# An antibody Fv against a sigma-70 domain

The antibody covered a surface built from two helices, the short glycine-containing turn between them, and the beginning of a third helix nearby. The patch was acidic on one side and presented a lysine and an arginine on the other. It belonged to an RNA polymerase sigma-70 domain-containing protein from Gammaproteobacteria.

Target sequence: MEWLGELNPKQREVLARRFGLLGYEPSTLEDVGAEIGLTRERVRQIQVEALRRLREILSQQGLSLESLFNKLQ

Starting Fv: VH: QVQLVQSGAEVKKPGASVKVSCKAFGYTFTRYFIHWVRQAPGQGLEWVGWIYAGRGKTNYAQKFQGRVTMTRDTSISTAYMELSRLRSDDTAVYYCARGGESHDGLPIWGQGTMVTVSS VL: DIQMTQSPSSVSASVGDRVTIACRASESIDDFLNWYQQRPGKAPQLLIYAADNLESGVPSRFSGSGSGTDFTLTINSLQPEDFATYYCQQSSSYPYTFGGGTKLEIK

Predicted starting complex, target first:
Amino acid sequence: MEWLGELNPKQREVLARRFGLLGYEPSTLEDVGAEIGLTRERVRQIQVEALRRLREILSQQGLSLESLFNKLQ
Amino acid sequence: QVQLVQSGAEVKKPGASVKVSCKAFGYTFTRYFIHWVRQAPGQGLEWVGWIYAGRGKTNYAQKFQGRVTMTRDTSISTAYMELSRLRSDDTAVYYCARGGESHDGLPIWGQGTMVTVSS
Amino acid sequence: DIQMTQSPSSVSASVGDRVTIACRASESIDDFLNWYQQRPGKAPQLLIYAADNLESGVPSRFSGSGSGTDFTLTINSLQPEDFATYYCQQSSSYPYTFGGGTKLEIK
């Protein structure tokens, strides 16, 4: 999970809670928002930017988001 | 138009409680957070906490934990902040503010409620 | 808690001047920094969110910059209505914390 360290703390928490990483269980946008004090729309925006940043990081290593999430399942 | 309208000024004695209301207009109340921020006379701004209007979940600054209770009534689109065991250094203007739709700032503020605590 | 330090605490300036206000966080807050203007007797008004984004309806003479720990608010060509107190505020972690304010006064 070294690539999660490249994200800022809000991005990392949003992705972790949305996709069940780092010991979290998967949660909806609204459930994540209710927990961390952000609207559903703001959580969605953070997720979009976090995924965009993650694609950049993975492309530098020759990986894709699809291959990474399949590996984590 | 989106606005927040607060209850009127309060004068209290030390040891009493105060409950300030914040009525929301012009938006879907249950989709947003209401923050409470206070400002002592001549001083800066201090965050007290938030309530999620949709589910009633709260988050309080540790300084106020145990003395503050935030609630809401979704049927009248109104948030409340109650502060108990008042002391003279609780004298402040108390603002409610709505969180942003798509950012972390506080774009919408009530007019403020002056709470004066004096013996 | 993240401490927010503003400087200067007050500044005297004339209409037409350029003014810069600094804000420093005690630890990195990325770009989770907002700026507010408060005129005497009024509620604060959001000027800038996420370090450098202008809130709708705010004049373009206001701008923000910075990331991490060091941030600036710049007012180009001061207007009479700009004489107010300015606060920075971090939204990176709870509790949200504000800078001590910078009072902008007419010279």

All structures and outcomes here were computed, so they are plausible predictions that no experiment has checked. Residues are numbered sequentially along each chain.

At the start, the heavy chain lay across the target's acidic E30, D31 and E35 and the turn from G37 to T39, with CDR-H3 reaching target K10 and R42. The light chain met target N8, K10 and I36. Each mutant was made from the current lead and compared with it.

## CDR-H3 beside target T39 and R42

The first mutant combined heavy-chain E101Y and H103E. E101 had made a backbone hydrogen bond to target T39, while H103 only grazed target R42. The pair was predicted to impair binding severely and was dropped. No reliable pose emerged, and neither edit could be singled out.

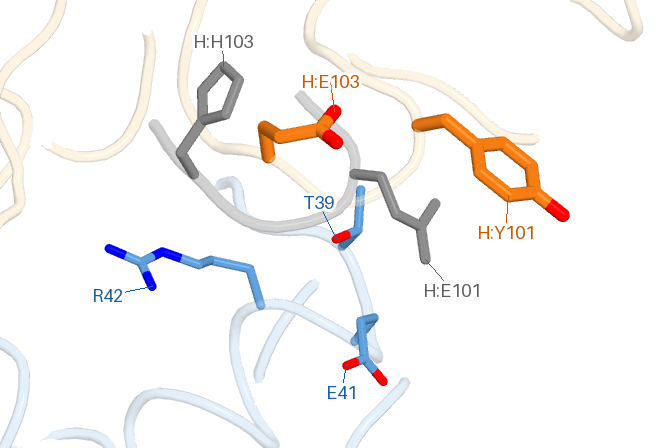
Heavy-chain E101Y and H103E near target T39, E41 and R42, with old side chains gray, new ones orange and target residues blue. Throughout, dashed lines are the polar contacts of just the one model drawn; some don't hold up in repeat predictions, and the text doesn't count them.

Heavy-chain E101T changed that partner of target T39 by itself. The score was about level, and the lead stood. Threonine kept the hydrogen bond, as one would expect of a contact made through the backbone.

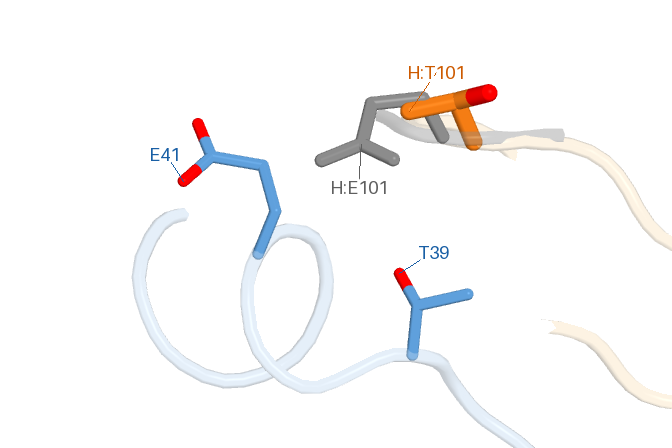
Heavy-chain E101T beside target T39 and E41.

Heavy-chain D104W replaced the aspartate that formed salt bridges with target K10 and R42. It was far inferior by the score and could not be placed with confidence. A bulky, neutral indole cannot balance those positive charges, which probably explained the loss.

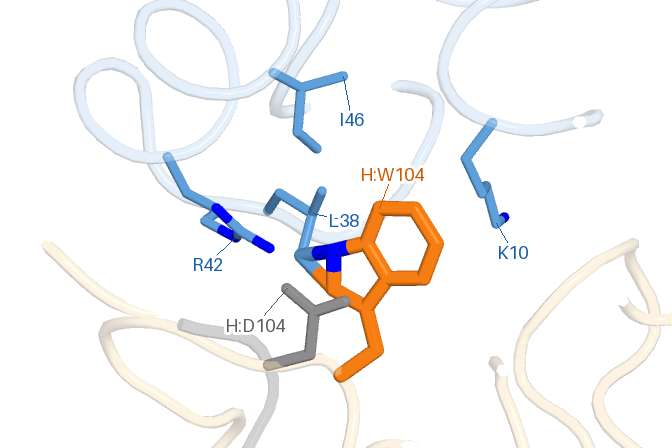
Heavy-chain D104W with target K10, L38, R42 and I46.

Heavy-chain S102R altered a serine in glancing contact with target E41, R42 and Q45. Predicted binding fell sharply, and the pose became uncertain. A positive charge next to target R42 may have been unwelcome.

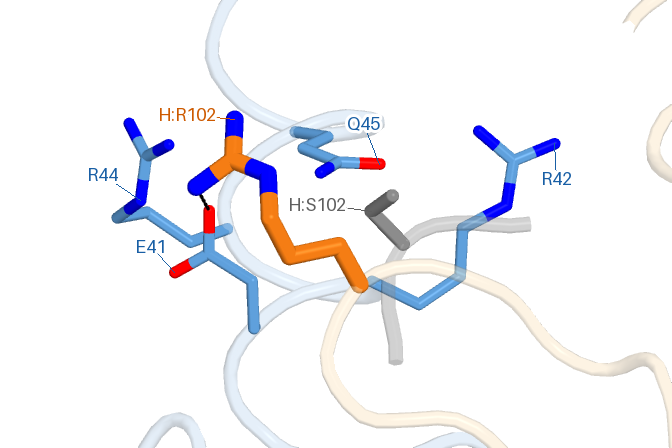
Heavy-chain S102R among target E41, R42, R44 and Q45.

## The central turn and its flanks

Heavy-chain F33Y added a hydroxyl to the ring resting on target G37 and L38. This was predicted to impair binding greatly. With no dependable pose, I could only suspect that the hydroxyl found neither room nor a partner against the turn.

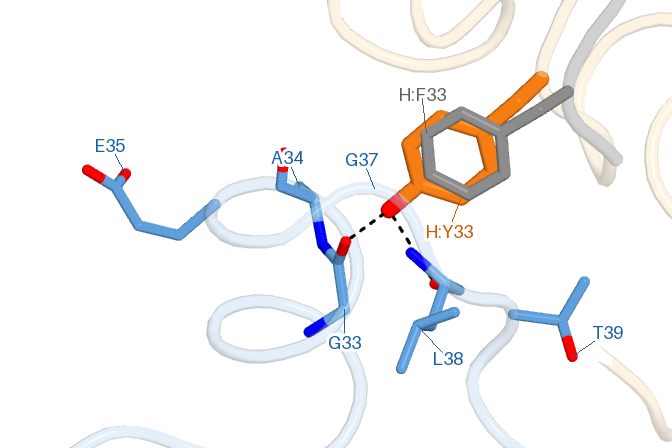
Heavy-chain F33Y with target A34, G37, L38 and T39.

Light-chain S92K changed a CDR-L3 serine that brushed target K10. The mutant was much inferior by the score and had no settled binding mode. Repulsion between the lysines was a plausible cause.

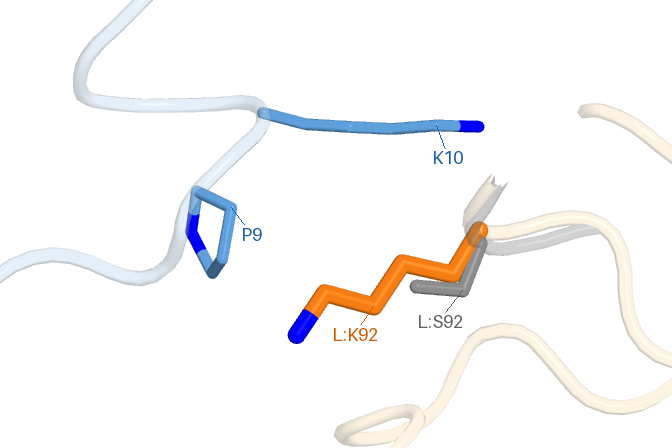
Light-chain S92K, overlaid on the earlier pose, near target P9 and K10.

Heavy-chain Y52F took the hydroxyl from a tyrosine that hydrogen-bonded to target E30 and leaned on A34. The edit was predicted to impair binding. Losing that bond may have mattered, though the new pose was too uncertain to tell.

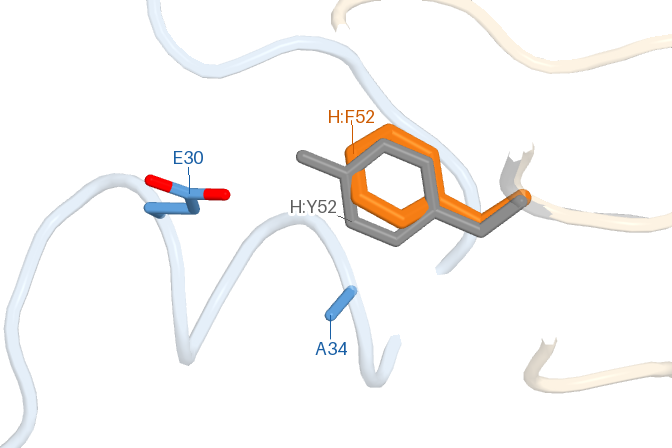
Heavy-chain Y52F, overlaid on the earlier pose, beside target E30 and A34.

Heavy-chain W50L and K57R came together. W50 had covered target G37, and K57 had lain against target A34 and E35, forming a salt bridge with the latter. The mutant was far inferior by the score, without a trustworthy pose. Arginine preserved the charge, so suspicion fell on the lost ring, although the pair could not prove it.

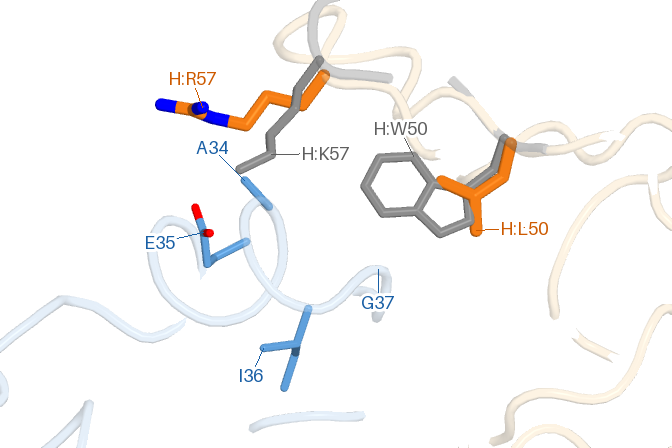
Heavy-chain W50L and K57R, overlaid on the earlier pose, along target A34 to G37.

Heavy-chain W50V removed only the indole over target G37. It too was predicted to impair binding severely, leaving the starting design as the current lead. No convincing pose resulted. Glycine exposes backbone that a broad ring can cover, and valine was probably too short to do so.

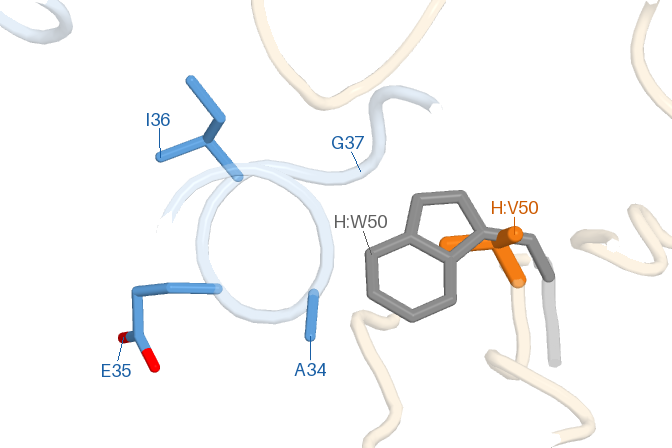
Heavy-chain W50V with target A34, E35, I36 and G37.

## The light-chain loops and their heavy-chain neighbours

Light-chain F32Y modified the CDR-L1 ring lying against target N8 and K10. It was predicted to improve binding and became the current lead. The tyrosine stayed on K10 and hydrogen-bonded to N8, whose polar amide likely made the extra hydroxyl useful.

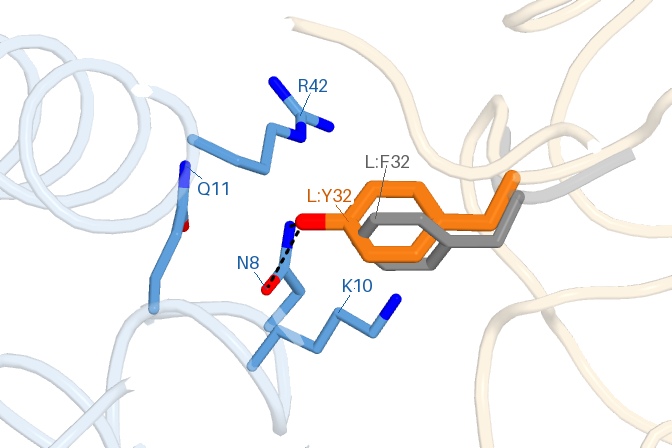
Light-chain F32Y with target N8, K10, Q11 and R42.

Heavy-chain H103Y was paired with light-chain Y96M. The histidine had skimmed target R42, and Y96 had no persistent target contact. This mutant was inferior by the score and was set aside. Its contacts were essentially unchanged and offered no explanation.

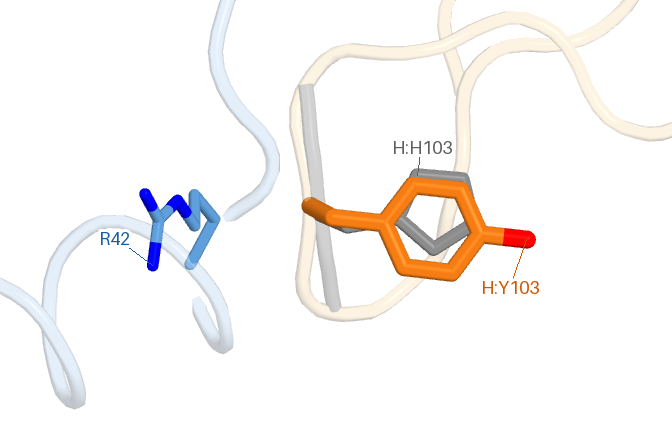
Heavy-chain H103Y beside target R42.

Next came heavy-chain S102T with light-chain S93L. S102 had sat at the fringe of target E41, R42 and Q45, while S93 had no stable partner on the target. The pair was superior by the score, and both edits were carried forward. Neither new residue added a contact, but heavy-chain W50 now reached target E35, and light-chain Y94 settled back against target I36. A small shift in seating may have helped, driven by either edit or both.

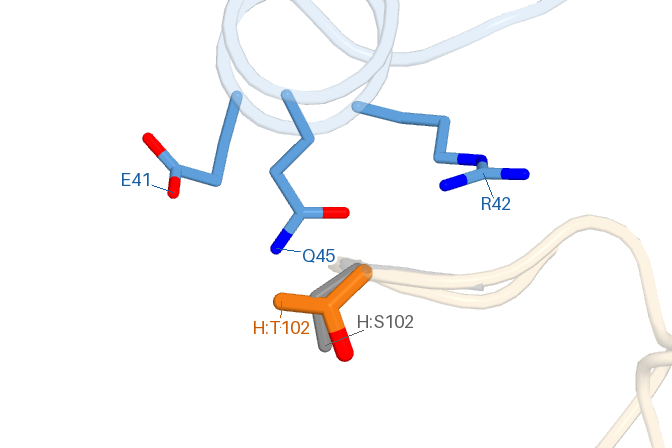
Heavy-chain S102T near target E41, R42 and Q45.

Heavy-chain W50S and E101D replaced the ring on target E35 and G37 and the residue backbone-bonded to target T39. Together they were predicted to impair binding heavily, and no pose was credible. Given W50V, the missing indole seemed the likelier cause, though E101D was never tested alone.

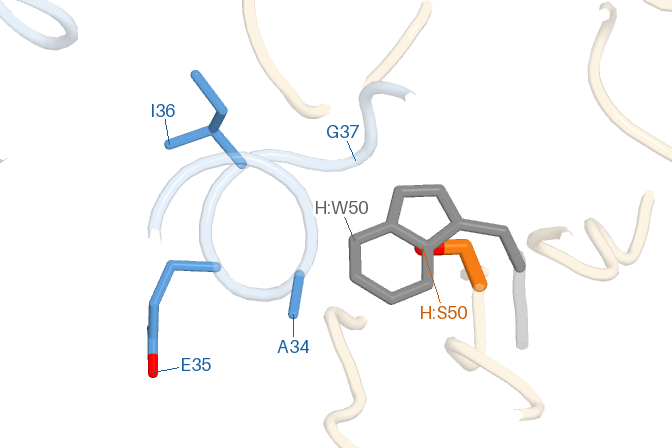
Heavy-chain W50S along target A34 to G37.

Light-chain S92L revisited the serine at the edge of target K10. It was far superior by the score and became the current lead. Leucine settled against target N8 and P9, while light-chain D30 lost its packing on N8 and heavy-chain R55 lost its salt bridge to target E30. Nonpolar contact with the proline apparently outweighed those losses, without the charge that lysine had brought.

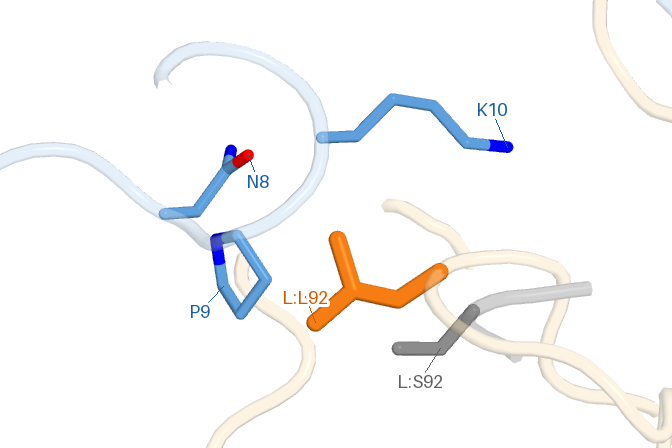
Light-chain S92L with target N8, P9 and K10.

## CDR-H1, CDR-L1 and the rim of CDR-H3

Heavy-chain Y32F and T102Y changed a ring that by then rested on target T39 and a threonine loosely touching target E41, R42 and Q45. Predicted binding hardly moved, and neither was kept. F32 still met T39, suggesting that the hydroxyl was dispensable, and Y102 lay against E41.

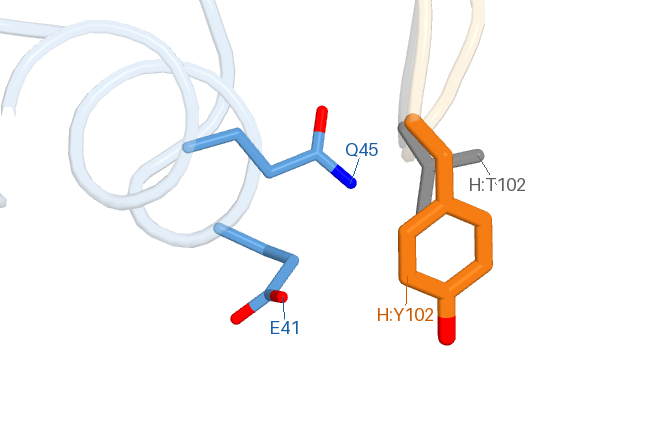
Heavy-chain T102Y beside target E41 and Q45.

Heavy-chain F33G was combined with light-chain Y32E. The phenylalanine had covered target A34, G37 and L38, and the tyrosine had flanked target K10. The score was about the same, so the lead stood. Glycine scarcely reached G37, but the glutamate formed salt bridges with target K10 and R42. Heavy-chain Y52 gained contact with target G33 and G37, as did heavy-chain T102 with target Q45. Packing was lost between heavy-chain W50 and target E35, and between light-chain Y94 and target I36. The gains may have offset the losses, but neither edit was isolated.

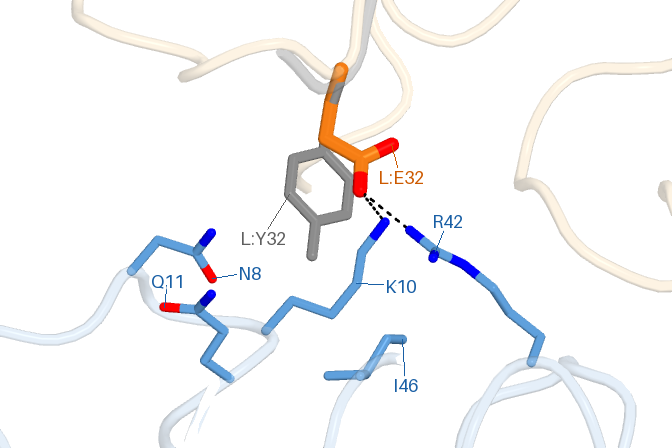
Light-chain Y32E with target N8, K10, Q11, R42 and I46.

Heavy-chain H103F replaced the histidine grazing target R42. It left predicted binding essentially unchanged and was not adopted. Phenylalanine stayed just as peripheral, and heavy-chain R55 regained its salt bridge to target E30 with no evident benefit.

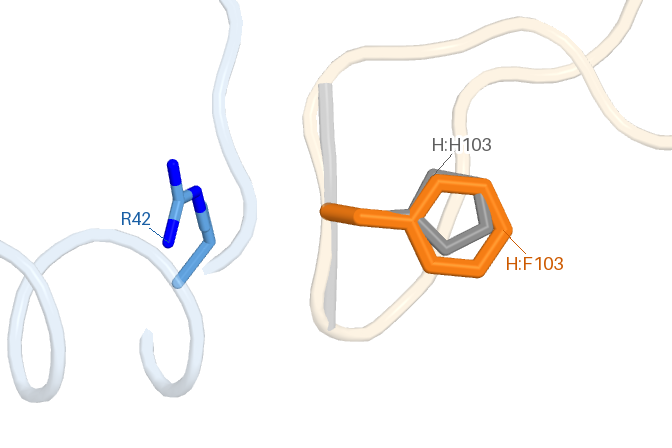
Heavy-chain H103F beside target R42.

Heavy-chain T102Y, now alone, replaced the threonine bordering target E41, R42 and Q45. It roughly tied with the current lead by the score and was not kept. The ring again lay on E41, suggesting that this position had room for bulk but little to gain from it.

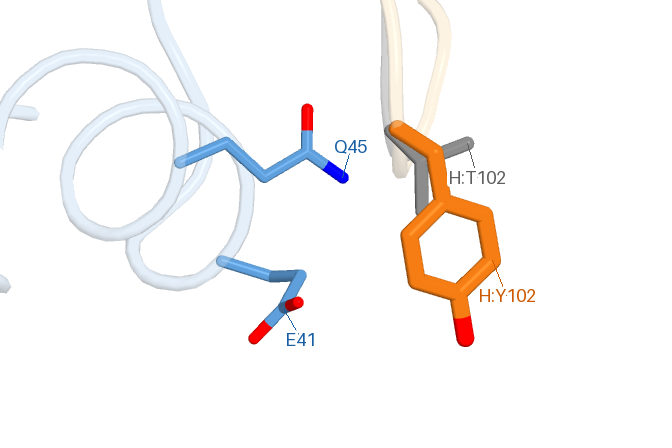
Heavy-chain T102Y with target E41 and Q45.

## The whole interface

The best design carried heavy-chain S102T and light-chain F32Y, S92L and S93L. It was far superior to the start by the score, and its interface was modelled with confidence.

Final Fv: VH: QVQLVQSGAEVKKPGASVKVSCKAFGYTFTRYFIHWVRQAPGQGLEWVGWIYAGRGKTNYAQKFQGRVTMTRDTSISTAYMELSRLRSDDTAVYYCARGGETHDGLPIWGQGTMVTVSS VL: DIQMTQSPSSVSASVGDRVTIACRASESIDDYLNWYQQRPGKAPQLLIYAADNLESGVPSRFSGSGSGTDFTLTINSLQPEDFATYYCQQSLLYPYTFGGGTKLEIK

In this model both new light-chain leucines touched target P9. The hydrogen bonds from light-chain Y32 to target N8 and from heavy-chain Y52 to target E30 were no longer seen, so explanations resting on them remained tentative.

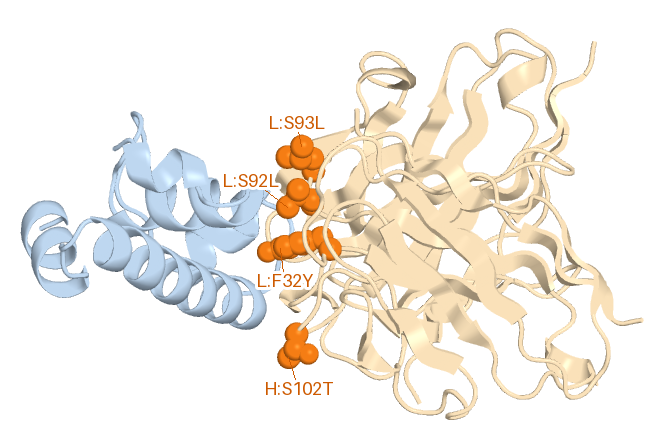
The final complex, with the target pale blue, the binder pale orange and the side chains that differ from the start as orange spheres.

The predictions favored a large aromatic at heavy-chain 50 over target G37, tyrosine at heavy-chain 52, and an acid at heavy-chain 104 facing target K10 and R42. On the light chain they favored tyrosine at 32 and, most clearly, leucine at 92 against target N8 and P9. Light-chain L93 and heavy-chain T102 were supported only as a pair. Heavy-chain R55 and K57 matched the target's acidic helix, although the need for their charges went untested.

Heavy-chain 101 tolerated threonine, and 102 and 103 each tolerated an aromatic ring. Heavy-chain F33 covered the turn, and its removal was tolerated in the one mutant that also carried light-chain Y32E. The predictions argued against shrinking heavy-chain W50, adding a hydroxyl to heavy-chain F33, trading heavy-chain D104 for neutral bulk, or placing positive charge at heavy-chain 102 or light-chain 92, beside the target's own basic residues.